# Antibody substitutions against a Bifidobacterium ATP-binding protein

The surface this antibody Fv covers is made mostly of β-strands, with a helical region alongside, and it is rich in both acidic and basic side chains. It belongs to a Bifidobacterium ATP-binding protein, of which the sequence here may be a single domain.

Target: MFVADFLRELFGNIARYADPTQRYVVLVSAAQDHVTIDVTDRPRQGGTTLEGRHSGLAYYRERVLHAHGDWDVREKRGQWVLHASVPVDNAG

Starting Fv: VH: QITLKESGPTLVKPTQTLTLTCTFSGFSSGTSYYVISWIRQPPGKALEWLASIESDGDKSYNPSLKSRLTVTKDTSKNQVVLTMTNMDPVDTATYYCAREQSYLFDYWGQGTLVTVSS VL: DIQMTQSPSSLSTSVGDRVTITCRASQDISNKLAWYQQKPGKAPKLLIYDASSLQSGVASRFSGSGSGTDFTFTISSLQPEDVATYFCQQHIGYLYTFGQGTKLEIK

Co-folded model of the target and the binder:
Amino acid sequence: MFVADFLRELFGNIARYADPTQRYVVLVSAAQDHVTIDVTDRPRQGGTTLEGRHSGLAYYRERVLHAHGDWDVREKRGQWVLHASVPVDNAG
Amino acid sequence: QITLKESGPTLVKPTQTLTLTCTFSGFSSGTSYYVISWIRQPPGKALEWLASIESDGDKSYNPSLKSRLTVTKDTSKNQVVLTMTNMDPVDTATYYCAREQSYLFDYWGQGTLVTVSS
Amino acid sequence: DIQMTQSPSSLSTSVGDRVTITCRASQDISNKLAWYQQKPGKAPKLLIYDASSLQSGVASRFSGSGSGTDFTFTISSLQPEDVATYFCQQHIGYLYTFGQGTKLEIK
């Protein structure tokens, strides 16, 4: 299931790139026609590139955008923030 | 269908305050998540980012213009408002609002030309 | 700030020709480079993001390449409707900076 695979990759991404001494938040909210996923964590110090972090998510980003969803990744106030809106069939 | 449209005055006198409104609709998340940016383009010149506002109220400003800019939102009206103080003839430009995702501007309004002259 | 420098500033060529425009960033931006098309009197249109990915609905004659600091935008076979100014933009982070533009004309 796409959302489950995406969440699995997100948790792996957090494990690899977030500061393990800091809290993170993952919020999943389901509606009739879409699922929203919001992630906030604090990146590990050192090496400031987004290269490895976003490359592991590139497949999911392309799938979300192809489905006419939303995808926003940015850093603000020392945090890495992802918002995704994934269109889904209600009840399948 | 995603749409954005700028509205406001097209002629402003020097020293006056410009107020522009961006009305938007059709986003996948409705109004629960958005990032709207204001970008201007003087005639024949490059695009210049002015300000951005997120649906949670976070704001960012071009540092060279920050003292003159205020951006606000009214999510219930699907509107974002830009205010720019102390207008000068060099501020003559087409002003755009645009939807931003991951620092990209994927949908733009048609723009509104604002002329600053006596 | 990350400065974006485009070359050339203007270009005149024939329908069917291959067009190449370059953009250089003042520091490493990975692949976070976008290309926009702006036709006279119109808003910019996003064509390419992440250096080489085509935005939905964009014709396949447009392409991009590069990483780090040096990027290339290509039109494989110029069409009459491609008369426009083309801009690069870094999208690695906040403080959105744009190249100064390349005006493309047909001979």
């Amino acid at each position: 299931m796409f959302v489950a695979d995406f969440l699995r990759e997100l948790f792996g991404n957090i494990a690899r790139y977030a500061d393990p001494t800091q809290r993170y938040v993952v919020l999943v909210s389901a509606a009739q026609d879409h699922v929203t996923i919001d992630v906030t964590d604090r990146p590990r110090q050192g090496g400031t590139t987004l290269e490895g972090r976003h490359s592991g998510l590139a497949y999911y980003r392309e799938r979300v955008l192809h489905a006419h969803g939303d995808w926003d990744v940015r850093e603000k106030r020392g945090q890495w923030v992802l918002h995704a809106s994934v269109p889904v069939d209600n009840a399948g | 269908q995603i749409t954005l449209k700028e509205s406001g005055p097209t002629l402003v006198k020097p020293t006056q305050t410009l107020t522009l409104t961006c009305t938007f609709s059709g986003f996948s998340s409705g109004t629960s998540y958005y990032v709207i940016s204001w970008i201007r383009q003087p005639p024949g010149k490059a695009l210049e980012w002015l300000a951005s506002i997120e649906s949670d109220g976070d704001k960012s400003y071009n540092p060279s213009l920050k003292s003159r800019l205020t951006v606000t939102k009214d999510t219930s009206k699907n509107q974002v408002v830009l205010t720019m103080t102390n207008m000068d003839p060099v501020d003559t430009a087409t002003y755009y609002c645009a939807r931003e995702q991951s620092y990209l501007f994927d949908y733009w309004g048609q723009g509104t030309l604002v002329t600053v002259s006596s | 700030d990350i400065q974006m420098t485009q070359s050339p500033s203007s270009l005149s060529t024939s329908v069917g020709d291959r067009v190449t425009i370059t953009c250089r960033a003042s520091q490493d931006i990975s692949n976070k480079l976008a290309w926009y098309q702006q036709k006279p009197g119109k808003a910019p249109k996003l064509l390419i993001y992440d250096a080489s990915s085509l935005q939905s609905g964009v014709a396949s004659r447009f392409s991009g390449s590069g990483s780090g600091t040096d990027f290339t935008f290509t039109i494989s076979s110029l069409q009459p409707e491609d008369v426009a100014t083309y801009f690069c933009q870094q999208h690695i982070g906040y403080l959105y900076t744009f190249g100064q533009g390349t005006k493309l004309e047909i001979k």

All structures and binding effects described here are computed, not measured. Binder residues are marked heavy or light and numbered sequentially along each chain, without an antibody numbering scheme. Each variant makes one substitution in the template, the best design so far, which is initially the starting Fv.

## Heavy Q101H

Heavy Gln101, in CDR-H3, hydrogen-bonds to target Asp70 and rests against both it and Trp71. What happens with histidine?

Prediction: The modelled interaction gets weaker. Histidine still touches Asp70 but loses the hydrogen bond and the Trp71 contact, perhaps because a ring cannot follow glutamine's flexible reach.

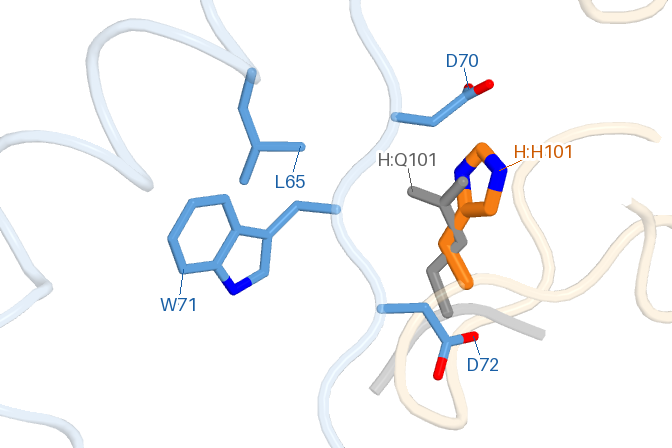
Heavy Q101H, with the old side chain gray, the new one orange, and target Leu65, Asp70, Trp71 and Asp72 blue. Throughout, dashed lines are the polar contacts of just the one model drawn; the description keeps to bonds found in a majority of the models.

## Heavy R99K

Heavy Arg99, in CDR-H3, forms a salt bridge with target Asp70. How does lysine, also positive, compare?

Prediction: Predicted affinity is lower. Lysine only grazes Asp70, and heavy Gln101 stops packing there too. The bridge probably needs arginine's length and broad guanidinium group as well as its charge.

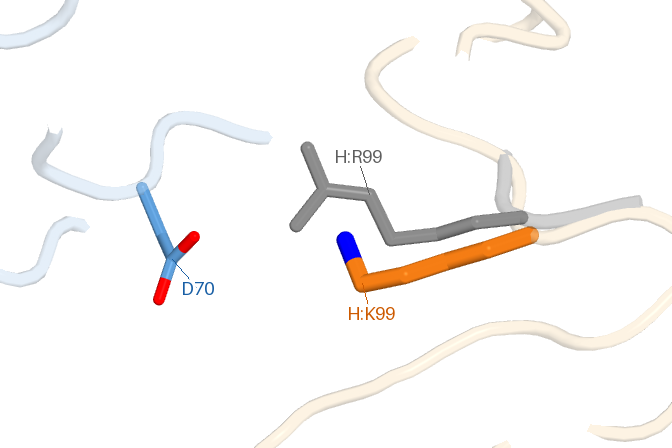
Heavy R99K beside target Asp70.

## Heavy Y103F

Heavy Tyr103, in CDR-H3, lies against target Arg74 and hydrogen-bonds to the backbone of Glu75. What follows from removing its hydroxyl?

Prediction: The modelled interaction gets much weaker, and no reliable binding pose emerges. Since only the hydroxyl differs, its backbone bond is likely an anchor.

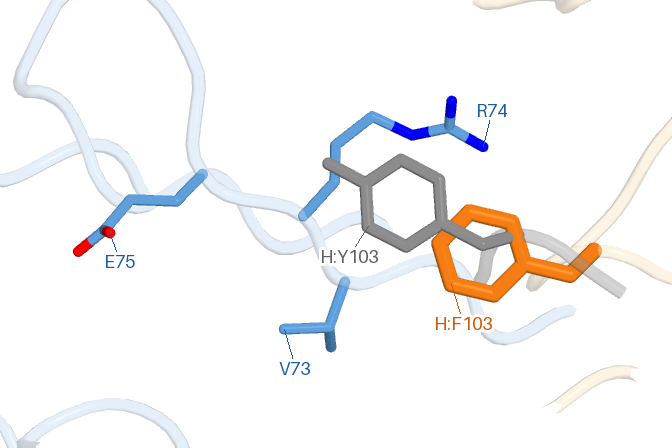
Heavy Y103F with target Val73, Arg74 and Glu75.

## Light D50Q

Light Asp50, in CDR-L2, makes a salt bridge to target Arg61. What does a neutral glutamine do?

Prediction: Predicted affinity is about the same, and the template stays. The bridge disappears, as do two heavy-chain bonds, while heavy Gly30 and Thr31 gain hydrogen bonds to target Ser85 and Asp70, respectively. These shifts may cancel out.

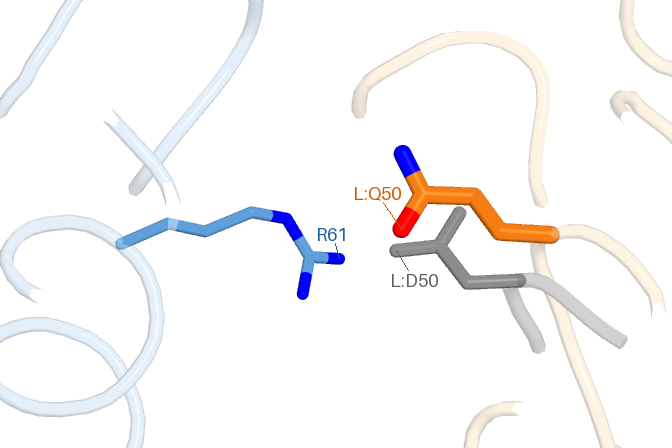
Light D50Q beside target Arg61.

## Heavy Y33L

Heavy Tyr33, in CDR-H1, sits against target Asp72 and His83 and hydrogen-bonds to the aspartate. How does leucine fare?

Prediction: Affinity is predicted to be far lower, and the Fv cannot be placed with confidence. Leucine has neither a flat ring nor a hydroxyl, and either could matter on this polar patch.

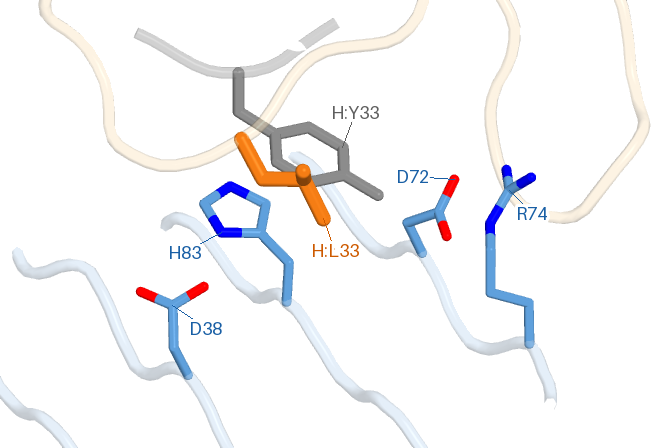
Heavy Y33L among target Asp38, Asp72, Arg74 and His83.

## Heavy S102K

Heavy Ser102, in CDR-H3, hydrogen-bonds to the target backbone at Trp71 and Val73. What is the effect of a long, positive lysine?

Prediction: A much weaker modelled interaction results, with no dependable pose to inspect. Serine's short side chain probably fits close against the strand, where lysine would struggle to find room or make the same bonds.

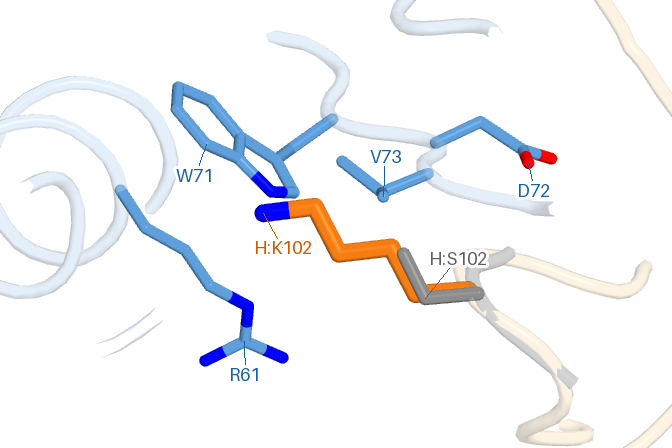
Heavy S102K laid onto the template's pose, with target Arg61, Trp71, Asp72 and Val73.

## Light Y49W

Light Tyr49, a framework residue, leans on target Arg61 and hydrogen-bonds to Glu62. What changes with tryptophan?

Prediction: The modelled interaction holds roughly steady, and the template keeps tyrosine. Tryptophan preserves the Arg61 contact without the Glu62 bond, suggesting that either aromatic side chain serves.

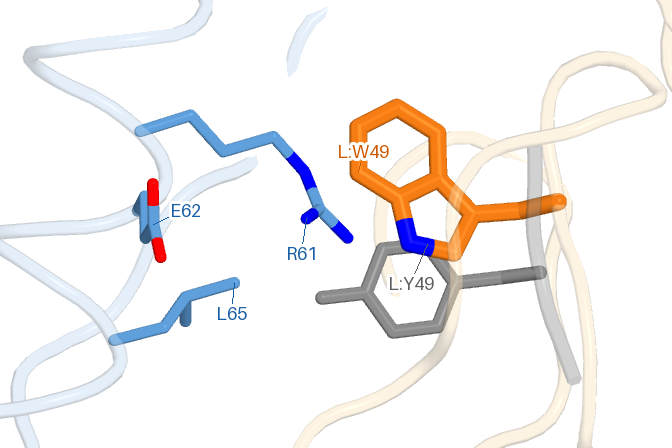
Light Y49W with target Arg61, Glu62 and Leu65.

## Heavy E54R

Heavy Glu54, in CDR-H2, forms salt bridges with target Arg74 and Lys76. What does reversing its charge do?

Prediction: Predicted affinity is lower. Both bridges go, and the new arginine sits near Arg74, where repulsion is likely. Heavy Asp56 also loses its bridge to Lys76. New hydrogen bonds to that lysine from heavy Lys59 and Ser60 apparently fail to compensate.

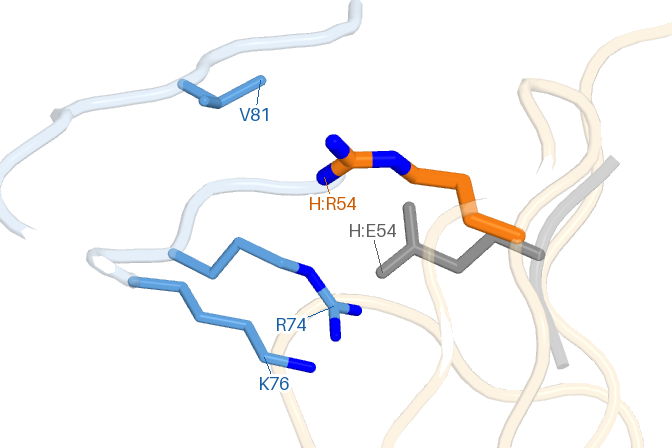
Heavy E54R with target Arg74, Lys76 and Val81.

## Heavy Y103W

Heavy Tyr103 contacts target Arg74 and bonds to the Glu75 backbone. How does a larger aromatic side chain compare?

Prediction: The modelled interaction gets far weaker. Tryptophan still lies against Arg74 but makes no backbone bond. Together with the phenylalanine variant, this suggests that aromatic packing is insufficient without tyrosine's hydroxyl.

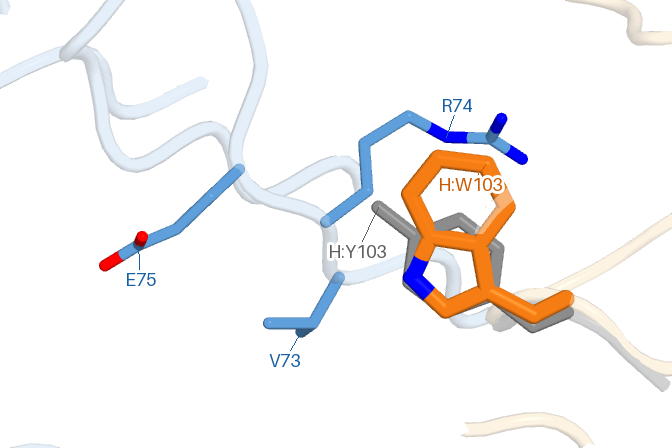
Heavy Y103W with target Val73, Arg74 and Glu75.

## Heavy S32T

Heavy Ser32, in CDR-H1, has no persistent contact with the target. What comes of adding a methyl group?

Prediction: Predicted affinity is higher, and this variant becomes the template. Threonine only brushes target Thr36, but its neighbours gain hydrogen bonds: heavy Ser29 to target Asp33, the heavy Gly30 backbone to target Ser85, and heavy Thr31 to target Asp70. Meanwhile heavy Tyr33 loses its bond to target Asp72, and heavy Glu54 its bridge to target Arg74. The β-branched side chain may settle the loop into a shape that meets the strands better.

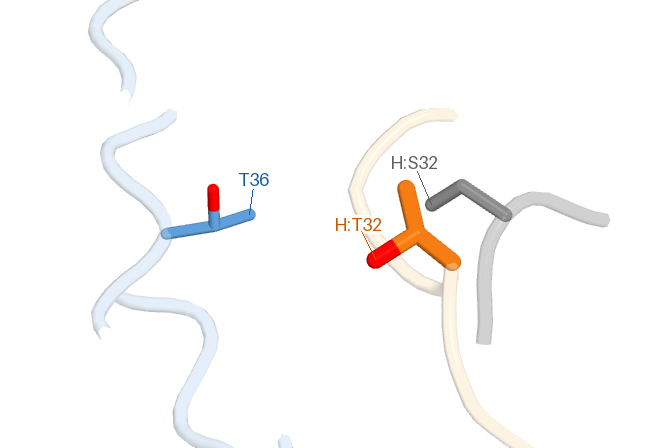
Heavy S32T beside target Thr36.

## Heavy L104T

Heavy Leu104, in CDR-H3, makes no lasting target contact. What happens with a smaller, more polar threonine?

Prediction: The modelled interaction gets weaker, so leucine stays. Threonine does not engage the target either, and a close approach of like charges, heavy Glu100 and target Asp72, disappears. The contacts do not explain the result; leucine may support the loop from within the Fv.

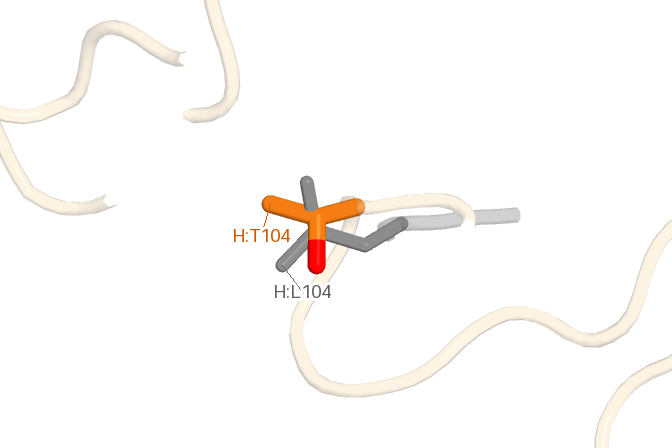
Heavy L104T, with no target residue near enough to draw.

## Heavy G30L

In the template, the backbone of heavy Gly30 in CDR-H1 hydrogen-bonds to target Ser85. What does a leucine side chain bring?

Prediction: Predicted affinity is much lower. Leucine touches target His34, but the Ser85 bond is lost, along with the heavy Ser29 bond to target Asp33 and heavy Gln101 packing against target Asp70. Accommodating leucine may displace the loop backbone.

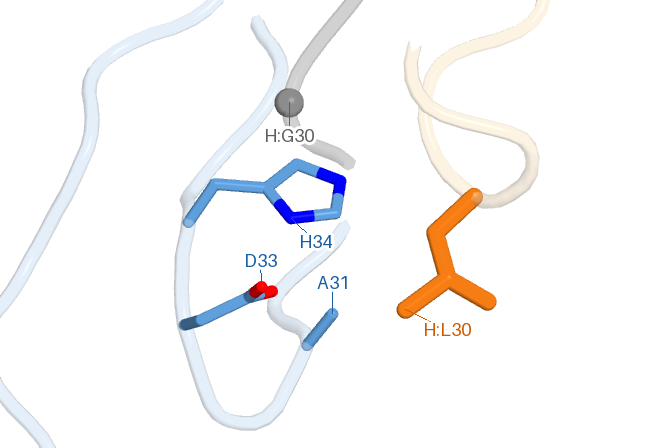
Heavy G30L, with the old binder laid onto the new pose, near target Ala31, Asp33 and His34.

## Heavy G30F

Heavy Gly30 meets target Ser85 through its backbone alone. How does phenylalanine fare here?

Prediction: The modelled interaction is essentially unchanged, and glycine remains in the template. Phenylalanine incurs the same heavy Ser29 and Gln101 losses as leucine, yet keeps the backbone bond and nestles against target His34, Ser85 and Pro87. Bulk seems tolerable when it packs well and that bond survives.

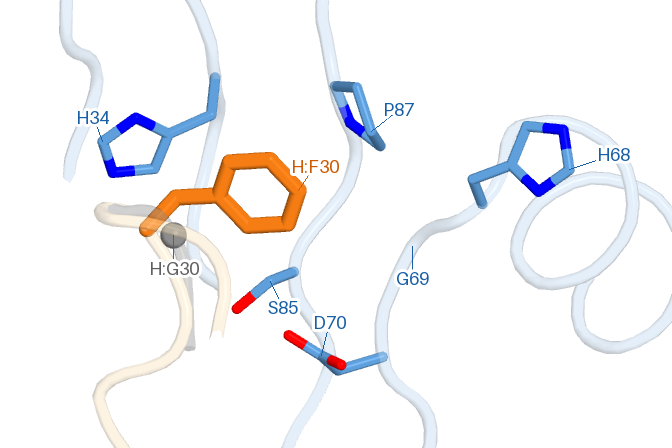
Heavy G30F with target His34, His68, Gly69, Asp70, Ser85 and Pro87.

## Light Y96R

Light Tyr96, in CDR-L3, makes only glancing contact with target Arg74. What is the effect of arginine?

Prediction: The modelled interaction gets stronger, and the substitution joins heavy S32T in the template. The contacts offer no clear reason, since the new arginine lies near the like-charged Arg74. Heavy Glu100 no longer crowds target Asp72, which might help, but the same relief accompanies lower predicted affinity in heavy L104T.

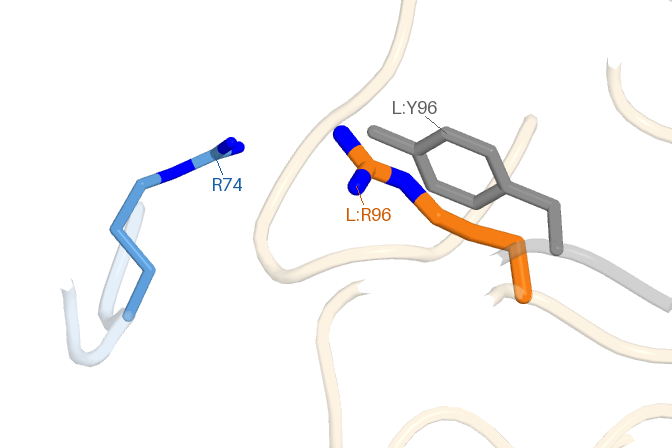
Light Y96R beside target Arg74.

## Light K32H

Light Lys32, in CDR-L1, rests against target His54, close to the positive charge of target Arg61. What does histidine change?

Prediction: Predicted affinity stays about level, so the template keeps lysine. Histidine retains the His54 contact, removes the like-charge pairing and hydrogen-bonds to target Glu51. These changes look favourable, so the contacts leave the outcome unexplained.

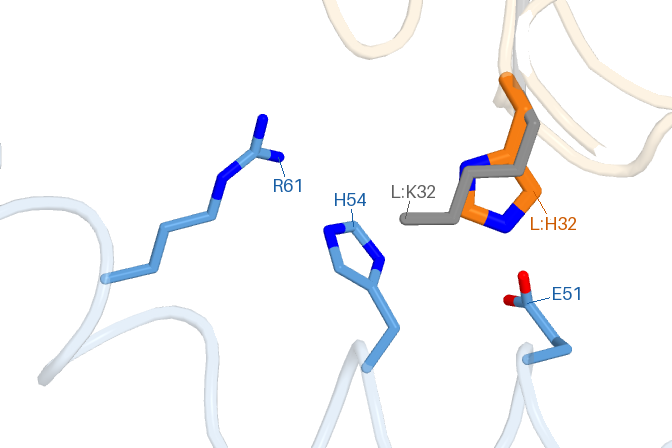
Light K32H with target Glu51, His54 and Arg61.

## Heavy S32T with light Y96R

The best design overall carries these two substitutions, and its predicted affinity is far higher than that of the starting Fv.

Final Fv: VH: QITLKESGPTLVKPTQTLTLTCTFSGFSSGTTYYVISWIRQPPGKALEWLASIESDGDKSYNPSLKSRLTVTKDTSKNQVVLTMTNMDPVDTATYYCAREQSYLFDYWGQGTLVTVSS VL: DIQMTQSPSSLSTSVGDRVTITCRASQDISNKLAWYQQKPGKAPKLLIYDASSLQSGVASRFSGSGSGTDFTFTISSLQPEDVATYFCQQHIGYLRTFGQGTKLEIK

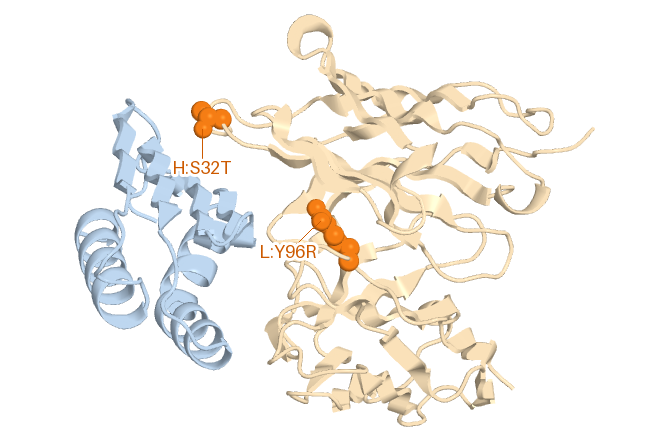
The final complex, with the target pale blue, the binder pale orange, and the side chains of heavy S32T and light Y96R as orange spheres.

The predictions favor a binder that grips the target strand from Asp70 to Lys76 with its heavy chain. Heavy Ser102 and Tyr103 supply hydroxyls to the target backbone, and heavy Tyr33 lays its ring against target Asp72 and His83. Every replacement tried at these three positions greatly weakens the modelled interaction. At target Asp70, heavy Arg99 is preferred to lysine and heavy Gln101 to histidine.

The predictions also favor acidic side chains facing target Arg74, Lys76 and Arg77, supplied by heavy Glu54, Asp56, Asp58 and Glu100, although only Glu54 is varied here. Threonine at heavy 32, leucine at heavy 104 and arginine at light 96 are preferred, possibly through indirect effects. Light positions 32, 49 and 50, facing the helical region, tolerate the substitutions tried.

The changes to avoid, by these predictions, are reversing the charge at heavy 54 and giving up hydrogen bonds that involve a backbone, whether the target's strand or the binder's own at heavy 30.